Nanobody substitutions against a Tol-Pal system-associated acyl-CoA thioesterase

Target, the thioesterase from Alphaproteobacteria: MSGFGWPVRIYWEATDAAGMVYHGAYPGIFEQARVEWMRHLGFDQAHRDGNVTGFFAVKCLQIDYKRPLLLDQQVVVTCCVSSSGASRLILAQNIMHEGQQMAEAMVSLAWLDAMRKKPIRMPSNLKQKLQEQ

Starting nanobody: QVQLQESGGGLVQAGGSLRLSCAASGSLSRIINTGWYRQAPGKEREFVATIFGNGVAEYADSVKGRFTISRDNAKNTVYLQMNSLKPEDTAVYYCAVLRNRGGGSRSNVKYWGQGTQVTVSS

Folding the sequences together gives this model.
Amino acid sequence: MSGFGWPVRIYWEATDAAGMVYHGAYPGIFEQARVEWMRHLGFDQAHRDGNVTGFFAVKCLQIDYKRPLLLDQQVVVTCCVSSSGASRLILAQNIMHEGQQMAEAMVSLAWLDAMRKKPIRMPSNLKQKLQEQ
Amino acid sequence: QVQLQESGGGLVQAGGSLRLSCAASGSLSRIINTGWYRQAPGKEREFVATIFGNGVAEYADSVKGRFTISRDNAKNTVYLQMNSLKPEDTAVYYCAVLRNRGGGSRSNVKYWGQGTQVTVSS
């Protein structure tokens, strides 16, 4: 399902003295949405049953800042699959507020083996879910 | 191509309710991030509400608490329930399918509907 959105309220901790979100805080805001997106797909970050052999690591994050985010705004952070391969995933993410695009990101992710920290093929069930997006 | 068909507009007295519908046809699996916008005579088109693929919704401040956006995936249809209508809500209401970021487009709307008139009399 493309078009996943995650509501985020802008708190003081993300803002500078002018009440605007500090540019260095944006990666965390985008990551929070990716974590919830993976949970929505049935893949949480806890390795509770031993079935998880890997995890996504960010290889590249590219952010365009379009409009400032302000203290106490409630925004929606989106996740959409742009492309996927055997061990690589590219996501497009947006921060939306009142119908306007406030920021956008392209995120390159690699699926790594949990023990060796090297790229490996995604599990087939994960790859299938990503292809359905 | 996706075609968007709005319905449910009309004349209603202040304080009344209307339910707008937006149905998609053509390449139908594409109703994902869908919004409602409105345009009053002489004014610019303005944001009303968006529903995202997982059901999260966003509203303009002027309609919060009065309007509710929802989706029926089986019918590939998005609804806008409008309660406690005011004369200021009089406008042509447009359904819009929003872009997913993939090419640096400057517009965030991919497809517009033809619009449906809502008139709220005092």

The site is mostly beta strand, bordered by the target's N-terminus and its E98–G99 loop. The binder's CDR2 lies across target G3 to P7, V76, T78 and M96, while CDR3 reaches target C80, A92 and G99. Both chains are numbered sequentially, not by antibody convention. All structures and binding outcomes here are computed, and none has been measured.

The first mutant changes K to R at position 110, in CDR3, and the predicted interaction with the target is preserved. Neither side chain holds a steady contact, so the exchange of one positive charge for another has little to act on. K110 stays.

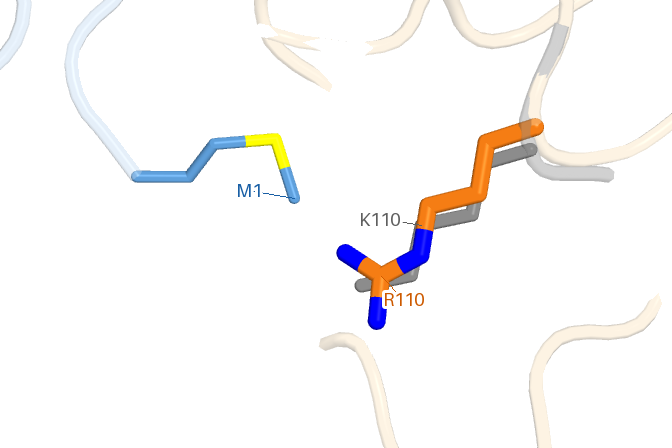
K to R at binder position 110 near target M1, with the old side chain gray, the new one orange and target residues blue. These views use one predicted model apiece and draw its polar contacts as dashes; a bond that most other predictions lack is treated as absent in the text.

The next mutant combines E to F at position 58, in CDR2, with N to V at position 100, in CDR3. It is predicted to bind far worse than the best design so far, and no reliable pose emerges. Binder E58 had rested against target H97 and hydrogen-bonded to the backbone of target E98, while binder N100 touched target C80. Phenylalanine cannot make that side-chain bond, but either substitution could be responsible. Both are dropped.

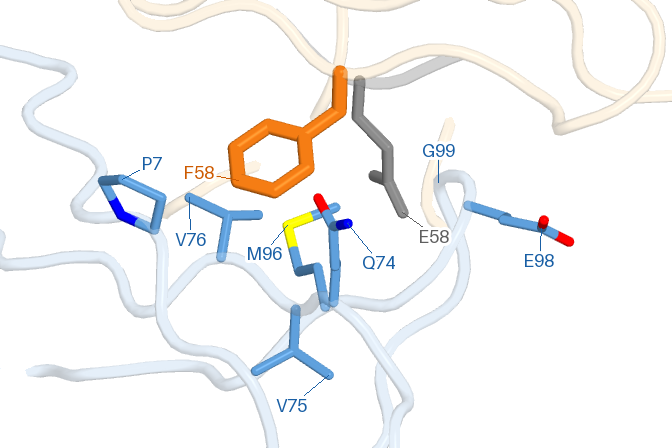
E to F at position 58, with target Q74, V76, M96 and E98.

With R to W at position 101, in CDR3, predicted affinity is maintained. Arginine touched target A92; tryptophan adds target E104, A105 and M106, and the backbone of binder G102 gains a hydrogen bond to target E104. The contacts do not explain why this wider footprint brings no gain. R101 stays.

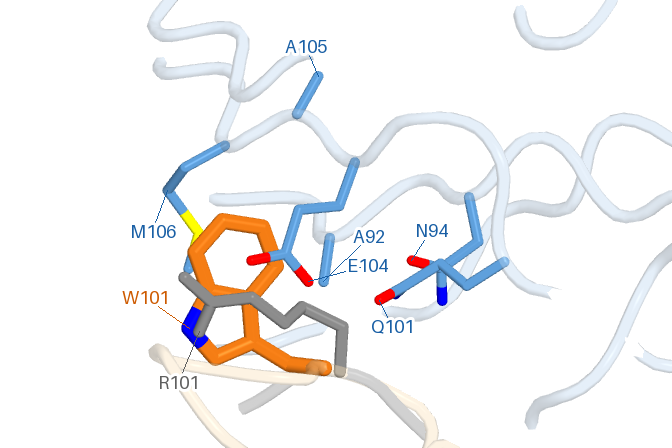
R to W at position 101, with target A92, E104, A105 and M106.

A mutant with I to T at position 32, in CDR1, and G to P at position 53, in CDR2, binds far worse in the model than the best design so far. It cannot be placed with confidence. Binder I32 had leaned on target S2, and binder G53 shared a backbone hydrogen bond with target G3. Proline restricts the backbone and lacks an amide hydrogen, so it may disrupt that pairing, though its effect is not isolated. Neither is kept.

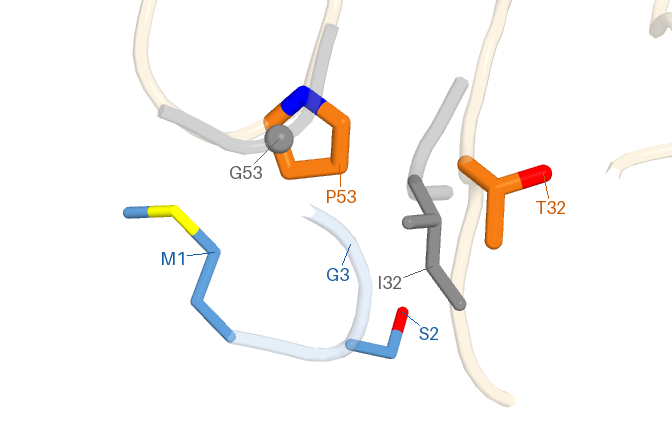
G to P at position 53 and I to T at position 32, with target M1, S2 and G3.

Checked computationally, F to S at position 52, in CDR2, looks like a large downgrade, with no dependable pose. The phenyl ring had covered target G5, V76, T78 and M96. A small polar serine probably leaves this largely nonpolar patch uncovered. F52 stays.

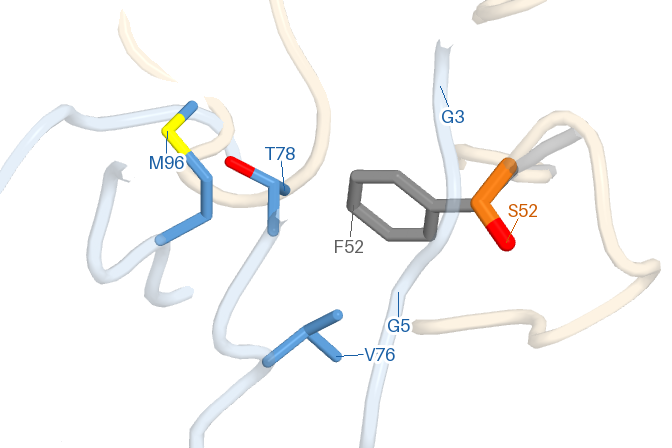
F to S at position 52, laid onto the earlier pose, with target G5, V76, T78 and M96.

In the mutant with N to Y at position 54, also in CDR2, the predicted interaction is greatly weakened and the pose is uncertain. Asparagine sat against target F4 and hydrogen-bonded to the backbone of target G5. Tyrosine's polar group lies much farther out, so it likely cannot reproduce that close fit. N54 stays.

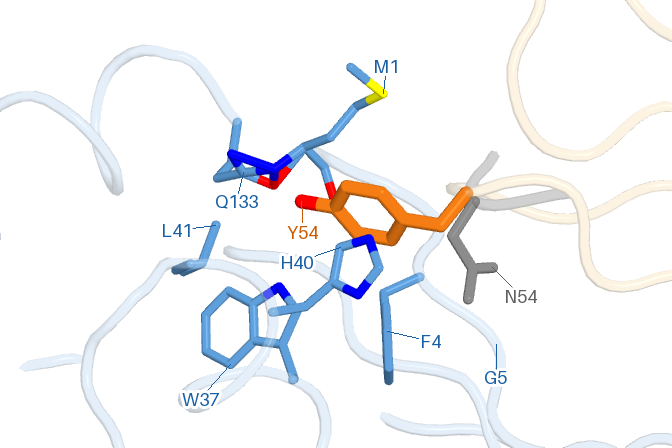
N to Y at position 54, with target F4, G5, W37 and H40.

Together, E to Q at position 58 and N to T at position 108, in CDR3, are predicted to bind better than the best design so far. Glutamine keeps the bond to the target E98 backbone, adds one to the target Q74 backbone, and touches target V76 instead of H97. Threonine gives up asparagine's bond to the target G99 backbone and only grazes target M96, G99, Q100 and Q101. Removing a negative charge near target E98 might help, but the credit cannot be divided. This mutant becomes the best design so far.

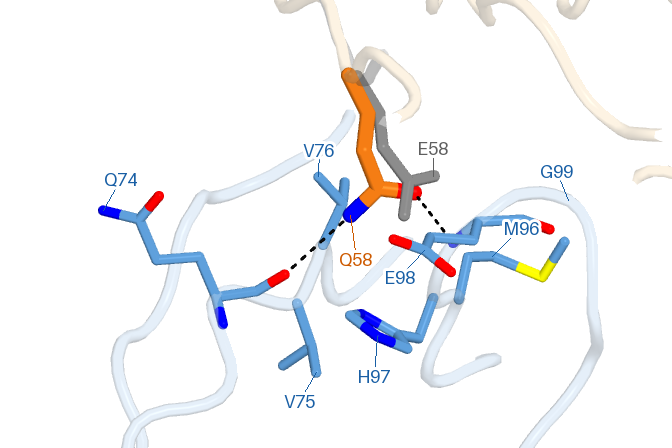
E to Q at position 58, with target Q74, V76, H97 and E98.

With G to N at position 104, in CDR3, computed affinity holds level. Glycine brushed target E104, and asparagine finds no lasting contact, so little seems to be gained or lost. Binder G104 stays.

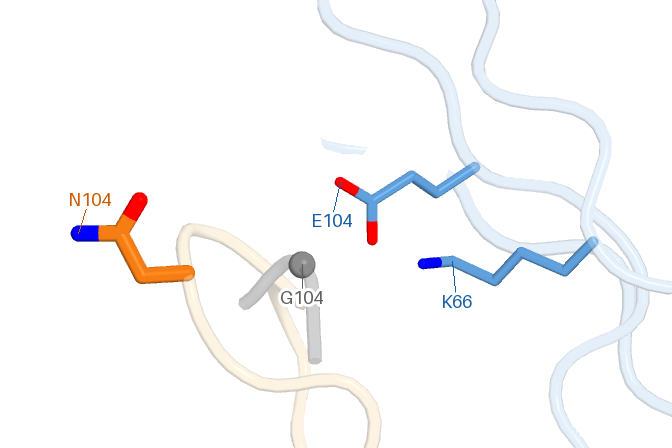
G to N at position 104, with target K66 and E104.

Next to the best design so far, a mutant with N to T at position 33, in CDR1, and N to W at position 100 is predicted to bind worse. Contact between binder position 33 and target G3 becomes marginal. Binder N100 touched target C80 and, in this background, bonded through its backbone to target N94; tryptophan instead lies against target T78, N94 and M96, without that bond. Either loss could matter, and both substitutions are dropped.

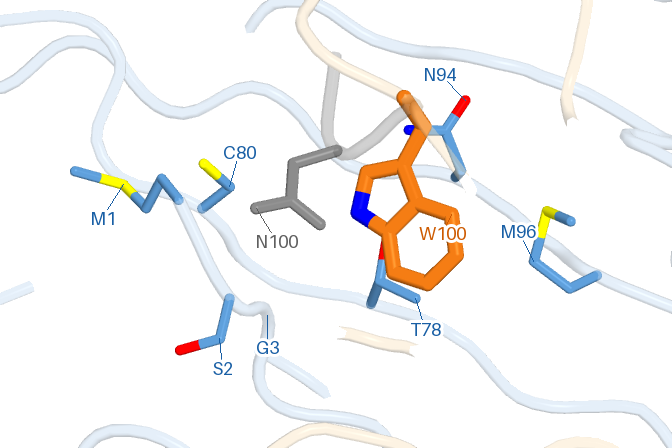
N to W at position 100, with target T78, C80, N94 and M96.

Pairing F to I at position 52 with N to G at position 54 looks like a steep downgrade in the model, and yields no trustworthy pose. Isoleucine is hydrophobic but lacks the flat ring that covered target V76, T78 and M96, and glycine has no side chain to bond to target G5. Their shares of the loss are unknown, and neither is kept.

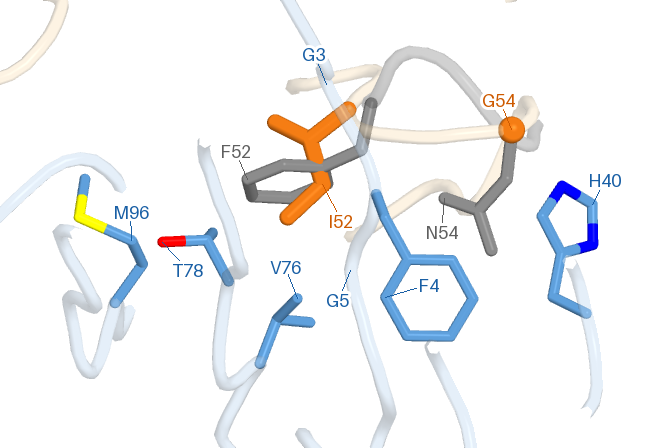
F to I at position 52 and N to G at position 54, laid onto the earlier pose, with target F4, G5, V76, T78 and M96.

With F to L at position 52 and R to G at position 101, the predicted interaction is much weaker. Leucine makes only glancing contact with target G3 to G5, V76 and T78, and misses M96. Glycine loses arginine's contacts with target S82 and A92. New backbone hydrogen bonds, from binder G101 to target N94 and binder N54 to target G3, do not compensate. The result fits a need for the ring at 52, although arginine's removal may contribute. Both are dropped.

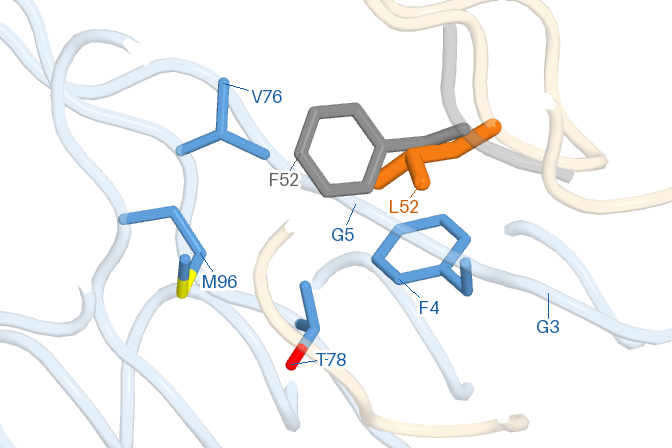
F to L at position 52, with target G3, F4, G5, V76 and T78.

K to R at position 110, now in the Q58 and T108 background, is predicted to bind about as well as the best design so far. Again neither residue engages the target steadily. Binder N100 loses touch with target C80, at no evident cost. K110 stays.

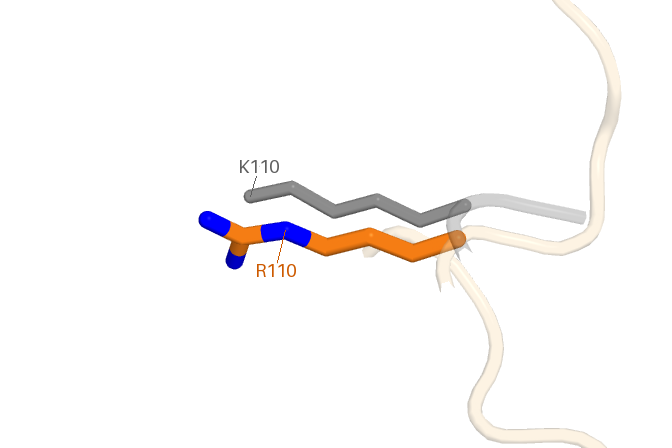
K to R at position 110, with no target residue close enough to draw.

With F to K at position 52 and T to H at position 108, predicted affinity falls sharply and no convincing pose is found. Lysine would put a charge where the ring met target V76, T78 and M96, which is probably costly. Histidine replaces a threonine that only skimmed the surface around target M96, and its own effect is unknown. Neither is kept.

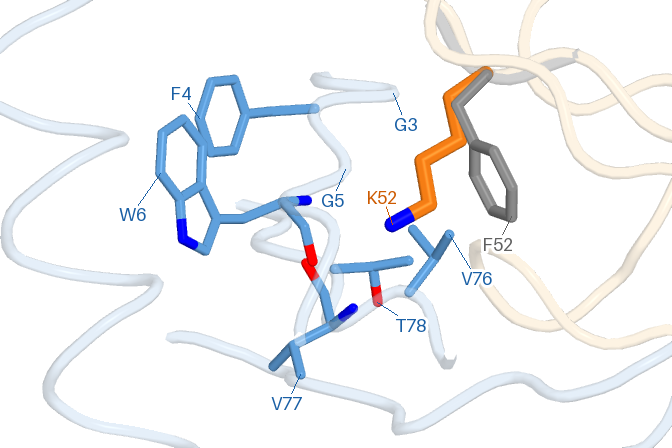
F to K at position 52, laid onto the earlier pose, with target G5, V76 and T78.

Against the best design so far, a mutant with Q to E at position 58 and N to L at position 100 binds better in the model. Glutamate regains target H97 and keeps the bond to the target E98 backbone, but loses target Q74 and V76. Leucine trades target C80 for T78, N94 and M96, the residues tryptophan reached, while keeping the backbone bond to N94. Binder I32 also gains contact with target M1, and the backbones of binder G103 and G104 bond to target E104. Leucine may add nonpolar contact while letting CDR3 settle, though it is not tested alone. Both substitutions carry forward.

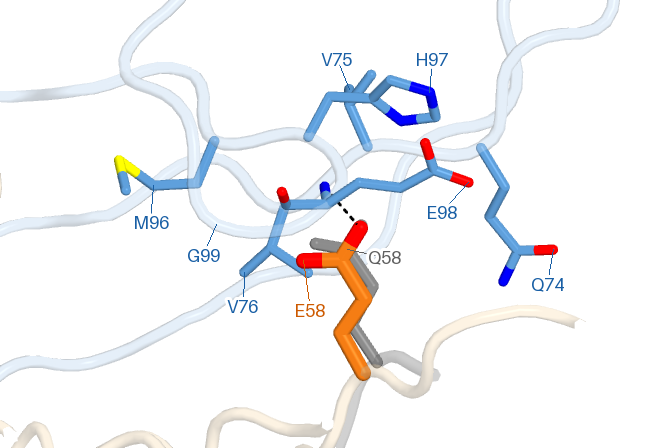
Q to E at position 58, with target Q74, V76, H97 and E98.

Modelled on that background, T to I at position 108 looks like an upgrade. Threonine only skirted target M96, G99 and Q101, whereas isoleucine sits firmly against M96 and Q101. It is branched like threonine, but longer and nonpolar, which plausibly suits the methionine. Binder L100 exchanges target M96 for C80, and binder R101 gains a hydrogen bond to the target Q133 backbone. I108 is kept.

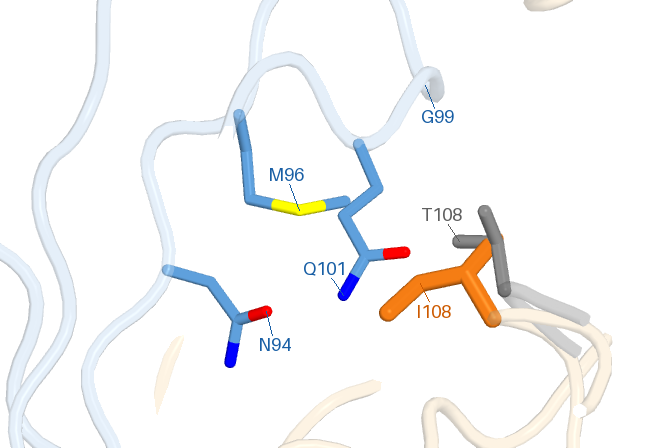
T to I at position 108, with target N94, M96, G99 and Q101.

This mutant is the best overall, with a confidently modelled interface and far better predicted binding than the start. It differs only by N to L at position 100 and N to I at position 108.

Final nanobody: QVQLQESGGGLVQAGGSLRLSCAASGSLSRIINTGWYRQAPGKEREFVATIFGNGVAEYADSVKGRFTISRDNAKNTVYLQMNSLKPEDTAVYYCAVLRLRGGGSRSIVKYWGQGTQVTVSS

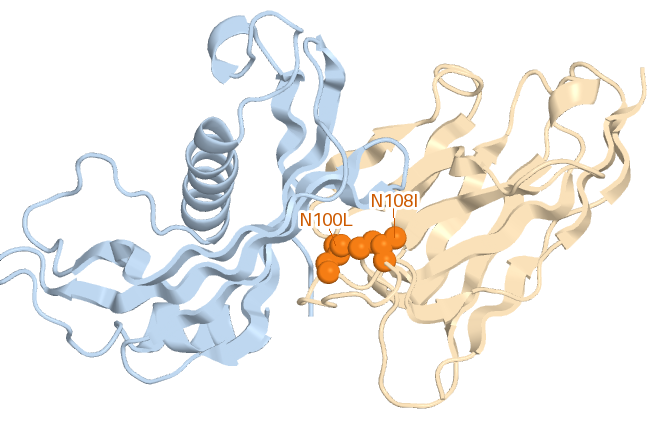
The final complex, with the target pale blue, the binder pale orange and side chains that differ from the start as orange spheres.

The predictions favor a binder that covers the target's V76, T78, C80 and M96 surface with nonpolar side chains and hydrogen-bonds to the backbone around it. In CDR2, that means the F52 ring, G53 paired with target G3, a compact N54 bonded to target G5, and E or Q at 58 to reach the target E98 backbone. In CDR3, they favor aliphatic residues: I108 against target M96 and Q101 and, less certainly, L100 against target T78 and C80. Binder W101, N104 and R110 were tolerated without benefit in the backgrounds tried.

The predictions argue most clearly against serine at 52 and tyrosine at 54, and every mutant lacking F52 fares far worse. P53, F58, and V or W at 100 are suspect, but each appears only alongside another substitution.